The target is a stress-response A/B barrel domain-containing protein.

Target sequence: MRIIGMSIAFSALLLQGCNQPASTSATNPANSFFGLPPEARIQRIVCFKFKANTTPAAIQQHMRGFAGLKDSISYILSYQAGPTVYGDLTDKPEYDVMHYCTYRNEAEIKLYSVHPVHQRFIKQNKEIWEKVLVINSQVRP

Starting antibody Fv, numbered sequentially along each chain: VH: QVQLVQSGAEVKKPGASVKVSCKAFGYTFNNYVTHWVRQAPGQGLEWVGWIKLNNGNTNYAQKFQGRVTMTRDTSISTAYMELSRLRSDDTAVYYCARMFEGGVPDIIWGQGTMVTVSS VL: DIQMTQSPSSVSASVGDRVTIACRASESIGVLLNWYQQRPGKAPQLLIYAARYLESGVPSRFSGSGSGTDFTLTINSLQPEDFATYYCQQGNSDPNTFGGGTKLEIK

The predicted pose of the binder on its target:
């Protein structure tokens, strides 16, 4: 498995007599091989550690609230999530859940961040969060 | 309710330093960013920089680079801004403001701290 | 740094008037623009975020619009409490620069 990184911008010099901005190409052909939307250029993980004594019902509400963001926020191109697991590691996971999202570009992550539905989700759930980890990375062939 | 309380007014001579504190009361979430903004008398707002409370990372406006230091003490929910080599044009009200990362609208402002620099 | 230019620097108006305040960025900031109200002797308060969304508790007579470089704050039917100074601020990149302010005075 490999991590998909930054795509190389396609220069306008490859389109003689045309001012098309090659770097704004909307699709990545390798994305179908990885099961990603064609337009996904950025992938983002968001991990939460919940405060001690947080109820299962509150965690479920958080998970449903986050999953529901895609229904109202078109900048989220794809979404998956679940509880963390040990896998091959011996130490207890530092975080309790991981959310995985894809976006077209960094500008749309900023638009997602300030979206009122996202802000409402934060306000409704922030009291159960101990800490949050966010990693944004490029999707590359 | 969350409230930010800043330290009291300061009068300083040119060349001195000042350290302003900003203490959070009420619920505290570790992923807040504390911004510092100043306002000279009769002037507009000027961004000084920010500090992340969870890891202590900072970013300063270029104008203040080398003269400003922002720190925090998470055990007492307090952020600090220290400005050194003061000059008369540093006279201003200094505000702290807390927000979620990325310009989140959950913004709480402190009451401001007047710093007067005069010989 | 992204420079934010507000106009006008001051405006004189009466209760009930409609006032429009402009803010221009030196380069595109998308919609990542905030509007603040500052009453004399008080800290600024957020009115509008992301160019057009009202902060909780802000009356509907306030509205914002714009994207890219040109933004507008509109106050419909001014009330006595609206006489204050208004600032735009870009939230696109550090430093999160402010406009120079617009002082709204009673006529």
């Amino acid at each position: 498995m490999r991590i998909i990184g930054m795509s190389i911008a396609f220069s306008a010099l490859l389109l003689q007599g045309c001012n098309q901005p090659a770097s704004t190409s909307a699709t990545n052909p390798a994305n179908s091989f990885f099961g990603l939307p064609p337009e996904a250029r950025i992938q983002r993980i968001v991990c939460f550690k919940f405060k001690a004594n947080t109820t299962p019902a509150a965690i479920q509400q958080h998970m449903r609230g986050f999953a529901g963001l895609k229904d109202s926020i078109s900048y989220i191109l794809s979404y998956q999530a679940g509880p963390t697991v040990y896998g091959d590691l011996t130490d207890k996971p530092e975080y309790d859940v991981m959310h995985y999202c894809t976006y077209r570009n960094e500008a749309e992550i900023k638009l997602y961040s300030v979206h009122p539905v996202h802000q409402r989700f934060i306000k409704q759930n922030k009291e159960i969060w101990e800490k949050v980890l966010v990693i944004n990375s490029q999707v590359r062939p | 309710q969350v409230q930010l309380v800043q330290s009291g007014a300061e009068v300083k001579k040119p060349g001195a330093s000042v350290k302003v504190s900003c203490k959070a009361f009420g619920y505290t979430f570790n992923n807040y960013v504390t911004h510092w903004v100043r306002q000279a008398p009769g002037q507009g707002l000027e961004w000084v920089g920010w500090i992340k409370l969870n890891n202590g990372n900072t970013n300063y406006a270029q104008k203040f680079q080398g003269r400003v230091t922002m720190t925090r003490d998470t055990s007492i929910s307090t952020a600090y801004m220290e400005l050194s080599r003061l000059r008369s044009d540093d006279t201003a009200v200094y505000y702290c403001a807390r927000m979620f990362e990325g310009g989140v609208p959950d913004i709480i402002w402190g009451q401001g701290t007047m710093v007067t620099v005069s010989s | 740094d992204i420079q934010m230019t507000q106009s006008p620097s001051s405006v004189s108006a009466s209760v009930g008037d409609r006032v429009t305040i402009a803010c221009r960025a030196s380069e595109s900031i998308g919609v990542l623009l905030n509007w603040y109200q500052q009453r004399p002797g008080k800290a600024p308060q957020l009115l509008i975020y992301a160019a057009r969304y009202l902060e909780s508790g802000v009356p509907s007579r306030f509205s914002g619009s714009g994207s890219g470089t040109d933004f507008t704050l509109t106050i419909n039917s001014l009330q006595p409490e609206d006489f204050a100074t208004y600032y735009c601020q870009q939230g696109n990149s550090d430093p999160n620069t402010f406009g120079g302010g617009t002082k709204l005075e009673i006529k």

All structures and binding changes described here are computed predictions, not measurements.

## Mutant 1: light 31 and 91

This mutant has isoleucine in place of light Val31, which grazes target Leu111, and phenylalanine in place of light Gly91, which makes no lasting contact. The pair is predicted to benefit binding, and the mutant replaces the starting design as the reference. Light Ile31 rests against target Leu111, and light Phe91 against target Val114. Both probably bury more hydrophobic surface, but their contributions cannot be separated.

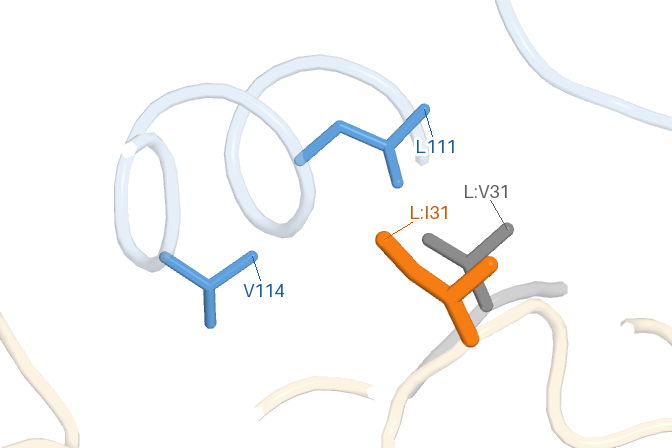
Isoleucine (orange) in place of light Val31 (gray), with target Leu111 and Val114 (blue). The close-ups each come from a single predicted structure, whose polar contacts are dashed; only those that persist from model to model count as bonds in the text.

## Mutant 2: light 31

Leucine goes in place of light Ile31, which contacts target Leu111. The modelled hold on the target loosens, so isoleucine stays. Leucine reaches the same residue, and the contacts do not explain the difference.

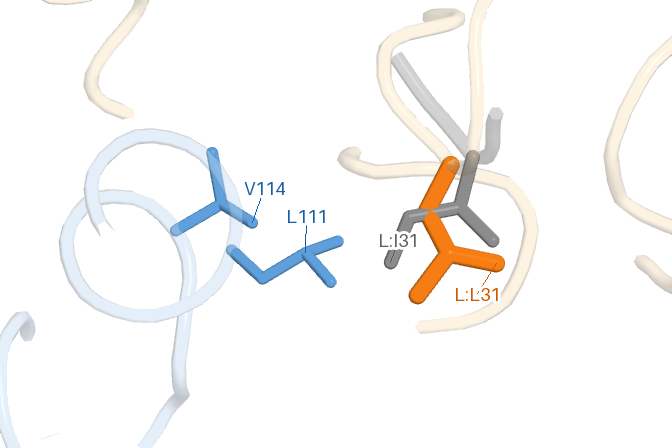
Leucine in place of light Ile31, with target Leu111 and Val114.

## Mutant 3: heavy 98 and 100

Glycine goes in place of heavy Arg98, which lies near the like-charged target Lys126, and arginine in place of heavy Phe100, which contacts target Ile122 and Trp129. The predicted effect is strongly unfavorable, and neither mutation is kept. The complex cannot be modelled reliably. A charge on a hydrophobic patch or a floppier CDR-H3 could be responsible.

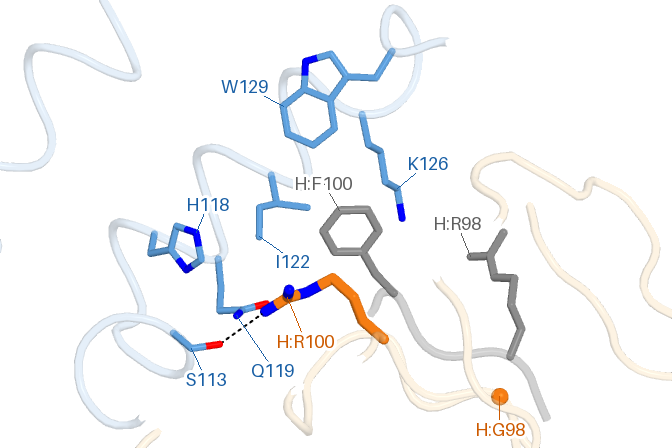
Glycine and arginine in place of heavy Arg98 and Phe100, with target Ile122, Lys126 and Trp129.

## Mutant 4: heavy 27

Histidine stands in place of heavy Tyr27, a CDR-H1 residue lying against target Lys126 and Glu127. Binding holds steady in the model, and the reference is unchanged. Histidine only brushes Glu127, and heavy Phe29 loses target Glu130. A new salt bridge between light Glu55 and target Lys123 may compensate.

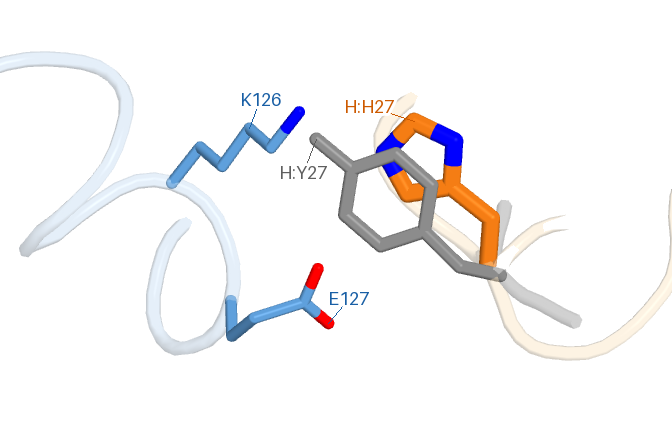
Histidine in place of heavy Tyr27, with target Lys126 and Glu127.

## Mutant 5: heavy 29

Isoleucine goes in place of heavy Phe29, which touches target Trp129, Glu130 and Val132. The mutant is predicted to bind about as tightly as the reference and is not kept. Isoleucine retains only Trp129, suggesting that the ring's other contacts add little.

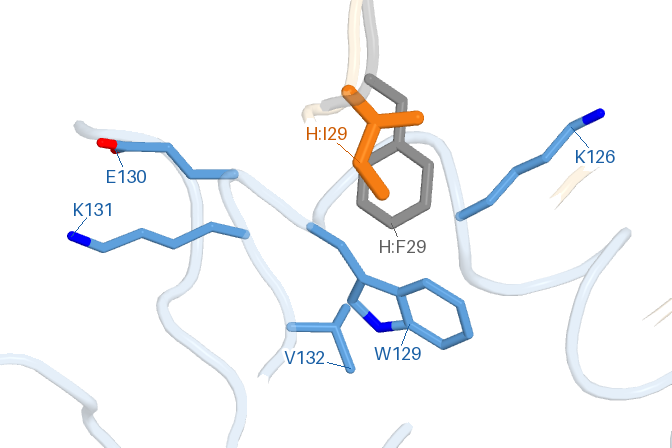
Isoleucine in place of heavy Phe29, with target Trp129, Glu130 and Val132.

## Mutant 6: heavy 30

The mutation is aspartate in place of heavy Asn30, which skims target Glu130. Computed binding hardly moves, and the reference stands. Aspartate also only skims Glu130, perhaps too loosely for the like charges to matter. Elsewhere, heavy Phe29 gains target Lys131, light Glu55 pairs with target Lys123, and light Leu32 loses target Val114.

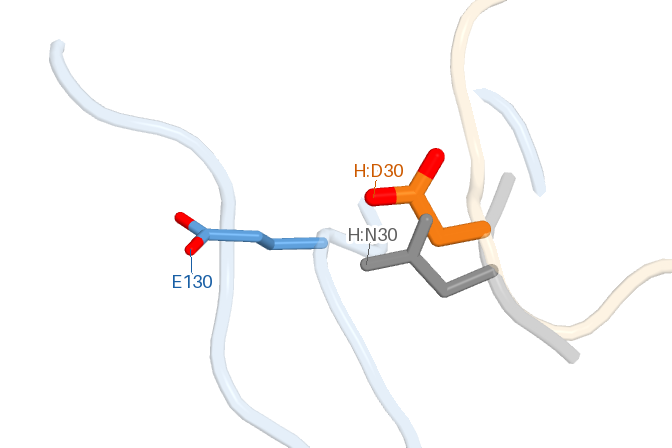
Aspartate in place of heavy Asn30, with target Glu130.

## Mutant 7: light 92

Serine goes in place of light Asn92, which hydrogen-bonds from CDR-L3 to target Lys110. The model judges this detrimental, so asparagine stays. Serine makes no persistent contact, probably because it is too short to keep the bond. Light Leu32 also loses target Val114, although light Glu55 gains a salt bridge to target Lys123.

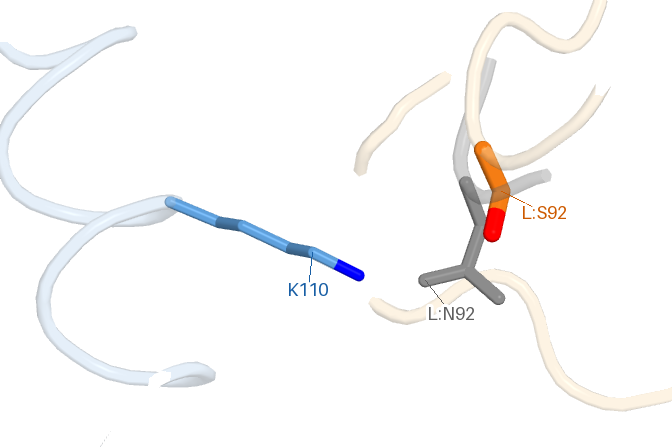
Serine in place of light Asn92, with target Lys110.

## Mutant 8: light 53

Leucine stands in place of light Tyr53, a CDR-L2 residue resting on target Pro116. With leucine present, the hold is expected to loosen greatly, and tyrosine is retained. No dependable structure emerges. Aromatic rings often stack well on proline, and leucine may lack the flat face needed here.

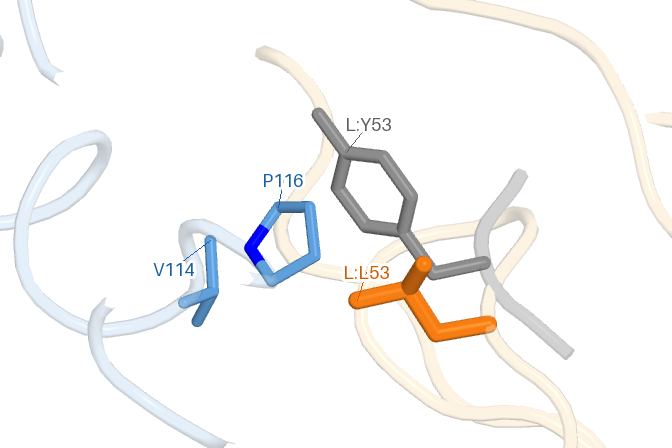
Leucine in place of light Tyr53, with target Val114 and Pro116.

## Mutant 9: light 49

Aspartate goes in place of light Tyr49, a framework residue in marginal contact with target Val114, Pro116 and Gln119. The computed effect is very unfavorable, and the mutation is dropped. The new contacts are too uncertain to describe. Burying a charge beside nonpolar residues may be costly, or the tyrosine may support neighboring binder loops.

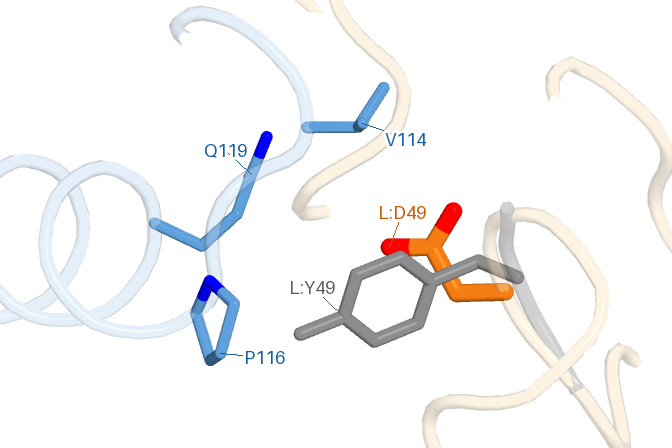
Aspartate in place of light Tyr49, with target Val114, Pro116 and Gln119.

## Mutant 10: light 30

This mutant has leucine in place of light Gly30, a CDR-L1 residue with no stable target contact. Predicted binding rises, and the mutant becomes the reference. Leucine lies against target Ala107 and Lys110, probably covering helix surface that glycine leaves exposed. Heavy Phe100 also gains target Lys126, and the heavy Gly102 backbone hydrogen-bonds to target Gln119.

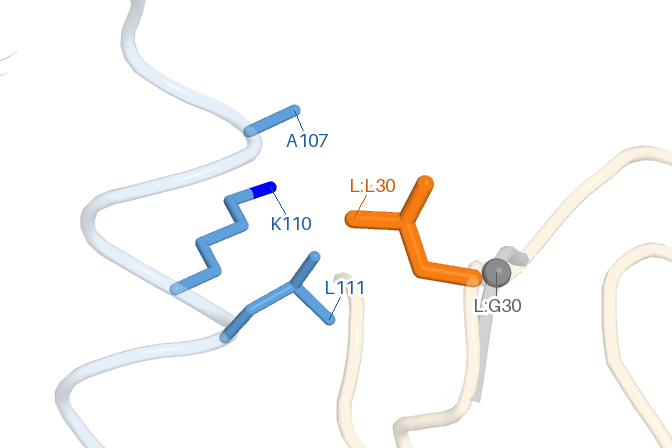
Leucine in place of light Gly30, with target Ala107, Lys110 and Leu111.

## Mutant 11: heavy 100

Serine goes in place of heavy Phe100, which sits against target Ile122, Lys126 and Trp129. The mutant binds more loosely in the model and is set aside. Serine keeps none of these contacts, and the backbones of heavy Gly102 and Val104 lose their hydrogen bonds to target Gln119. The ring likely both covers this patch and positions CDR-H3.

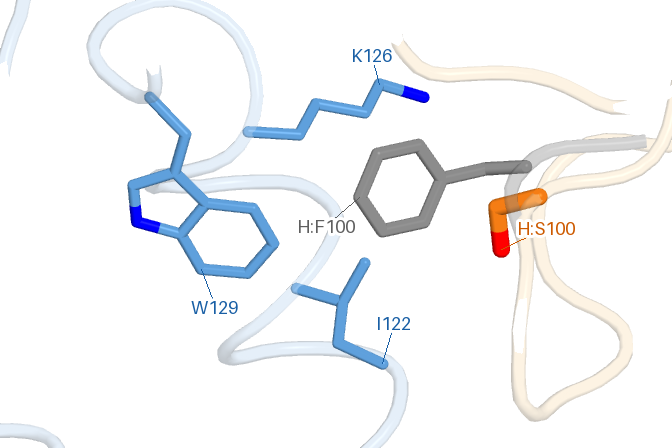
Serine in place of heavy Phe100, with target Ile122, Lys126 and Trp129.

## Mutant 12: light 30

Arginine stands in place of light Leu30, which contacts target Ala107 and Lys110. This pushes predicted binding sharply downward, so leucine stays. Arginine keeps only Ala107, and hydrogen bonds disappear between light Asn92 and target Lys110 and between heavy Gly102 and target Gln119. Repulsion between the arginine and the lysine is a plausible cause.

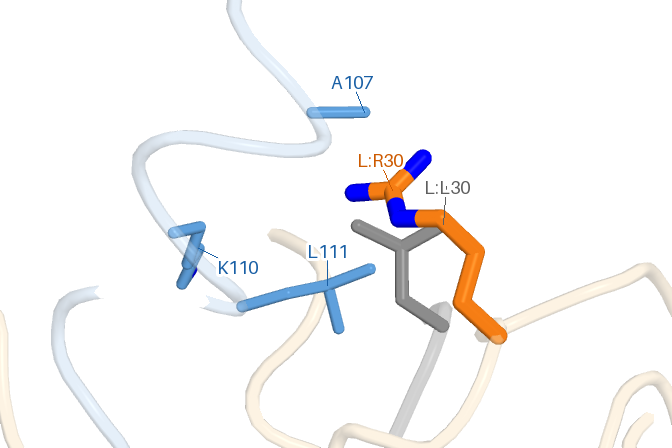
Arginine in place of light Leu30, with target Ala107, Lys110 and Leu111.

## Mutant 13: light 32

The mutation is tryptophan in place of light Leu32, which nestles against target Lys110 and Val114. It is predicted to be highly detrimental and is not kept. The model cannot place the binder with confidence, possibly because the large indole does not fit against the target helix.

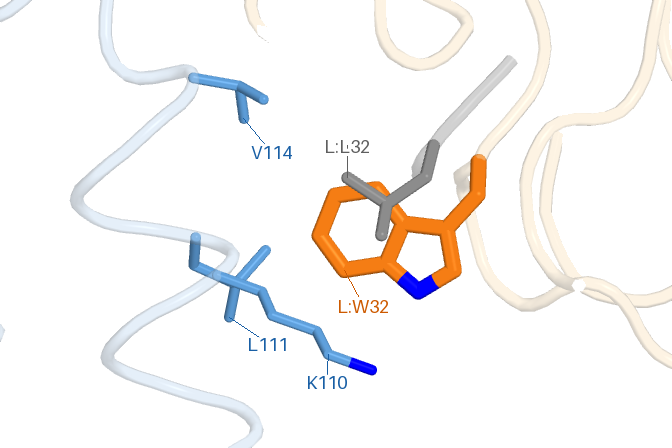
Tryptophan in place of light Leu32, with target Lys110, Leu111 and Val114.

## Mutant 14: heavy 29

Asparagine goes in place of heavy Phe29, which in the current reference rests only on target Trp129. The modelled hold tightens, and this mutant becomes the reference. Asparagine hydrogen-bonds to the backbone of target Lys126 and Trp129, which may explain why it outperforms both nonpolar residues here. Heavy Thr28 gains hydrogen bonds to target Lys51 and Glu127, and heavy Val104 reaches target Val114, while heavy Asp106 loses its salt bridge to target Lys126.

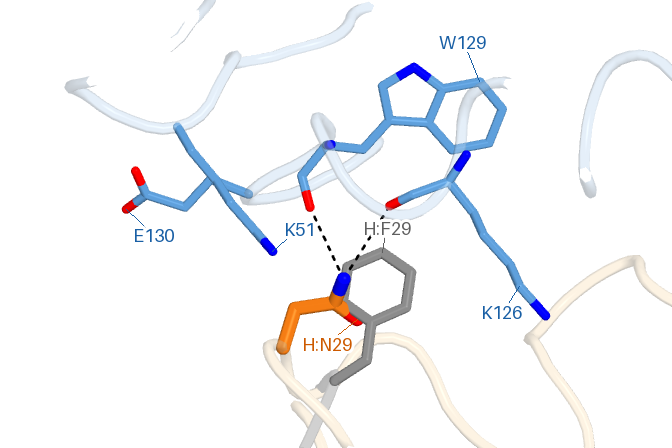
Asparagine in place of heavy Phe29, with target Lys51, Lys126, Trp129 and Glu130.

## Mutant 15: heavy 29 and light 49

Phenylalanine stands in place of both heavy Asn29, which bonds to the backbone of target Lys126 and Trp129, and light Tyr49, which grazes target Val114, Pro116 and Gln119. The predicted effect is unfavorable, and the reference stands. Light Phe49 leans on target Gln119, but heavy Phe29 makes no lasting contact. Heavy Thr28 and Asn31 each lose a hydrogen bond and heavy Val104 loses target Val114, although heavy Asp106 regains target Lys126. The lost CDR-H1 bonds may explain the decline, but neither mutation is tested alone here.

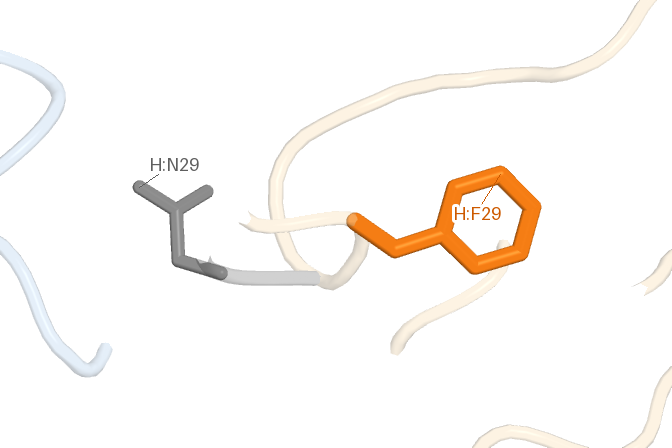
Phenylalanine in place of heavy Asn29, with the old binder overlaid on the new pose and no target residue near enough to draw.

## Mutant 16: heavy 103 and 104

Histidine goes in place of heavy Gly103, which brushes target Gln119 and Ile122, and isoleucine in place of heavy Val104, which contacts target Val114 and Gln119. The mutant is predicted to bind with much the same tightness and is not carried forward. Histidine hydrogen-bonds to target Gln119 and lies against it, Ile122 and Lys123. Isoleucine keeps Val114 and the backbone bond to Gln119, but loses its packing against the glutamine. Gains and losses may cancel.

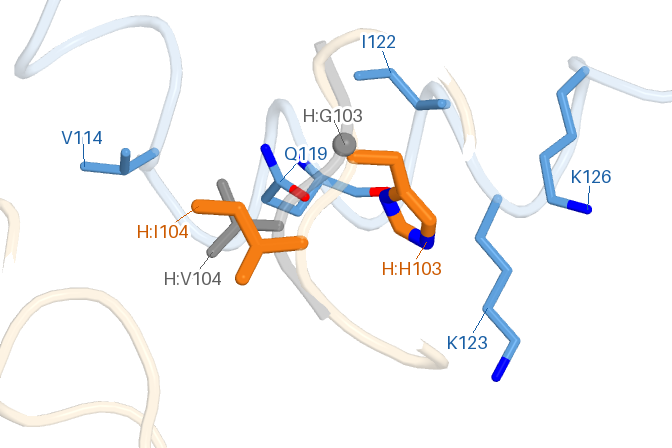
Histidine and isoleucine in place of heavy Gly103 and Val104, with target Val114, Gln119, Ile122 and Lys123.

## Mutant 17: light 32

Tyrosine goes in place of light Leu32, which contacts target Lys110 and Val114. This pushes computed binding downward, so leucine stays. Tyrosine keeps both contacts and adds a hydrogen bond to the Lys110 backbone, but heavy Val104 loses target Val114. As with tryptophan, a bulky ring may crowd the site.

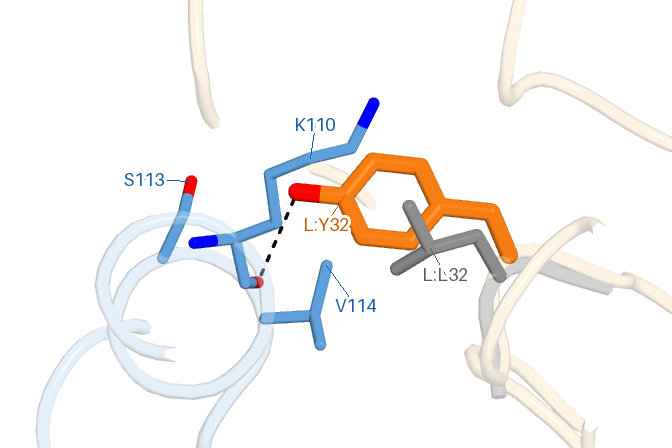
Tyrosine in place of light Leu32, with target Lys110, Ser113 and Val114.

## The resulting design

The best design is mutant 14, which carries light Leu30, Ile31 and Phe91 and heavy Asn29. It is predicted to bind far better than the starting design, and its interface is modelled with confidence.

Final sequence: VH: QVQLVQSGAEVKKPGASVKVSCKAFGYTNNNYVTHWVRQAPGQGLEWVGWIKLNNGNTNYAQKFQGRVTMTRDTSISTAYMELSRLRSDDTAVYYCARMFEGGVPDIIWGQGTMVTVSS VL: DIQMTQSPSSVSASVGDRVTIACRASESILILLNWYQQRPGKAPQLLIYAARYLESGVPSRFSGSGSGTDFTLTINSLQPEDFATYYCQQFNSDPNTFGGGTKLEIK

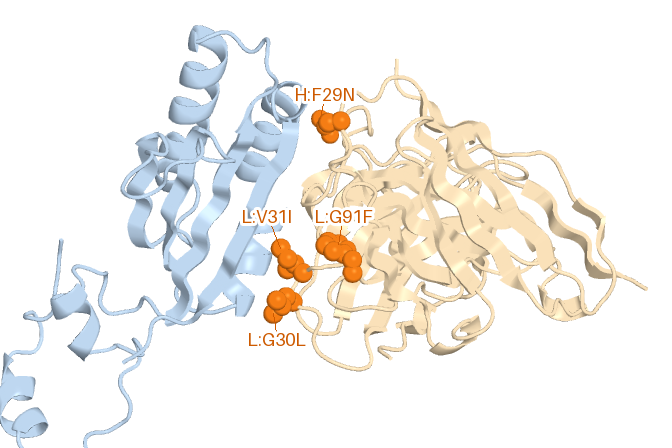
The final complex, with the target pale blue, the binder pale orange and side chains that differ from the start as orange spheres.

On the light chain, the predictions favor medium-sized aliphatic residues against the target helix from Ala107 to Val114: leucine at 30 and 32 and isoleucine at 31. Light Phe91 joins this patch, although it is never tested alone. They also favor an aromatic ring at light 53 against target Pro116, and asparagine at light 92 to bond with target Lys110.

On the heavy chain, they favor phenylalanine at 100 over target Ile122, Lys126 and Trp129, and a small amide at 29 to bond with the target backbone. In the final model, the CDR-H3 backbone holds target Gln119 and heavy Asp106 pairs with target Lys123. Heavy 27, 30, 103 and 104 tolerate the mutations tried.

The predictions argue against positive charge at light 30, negative charge at light 49, bulky rings at light 32, and shortening heavy 100 or light 92 to serine. They reward a match in size and chemistry more consistently than added contacts alone.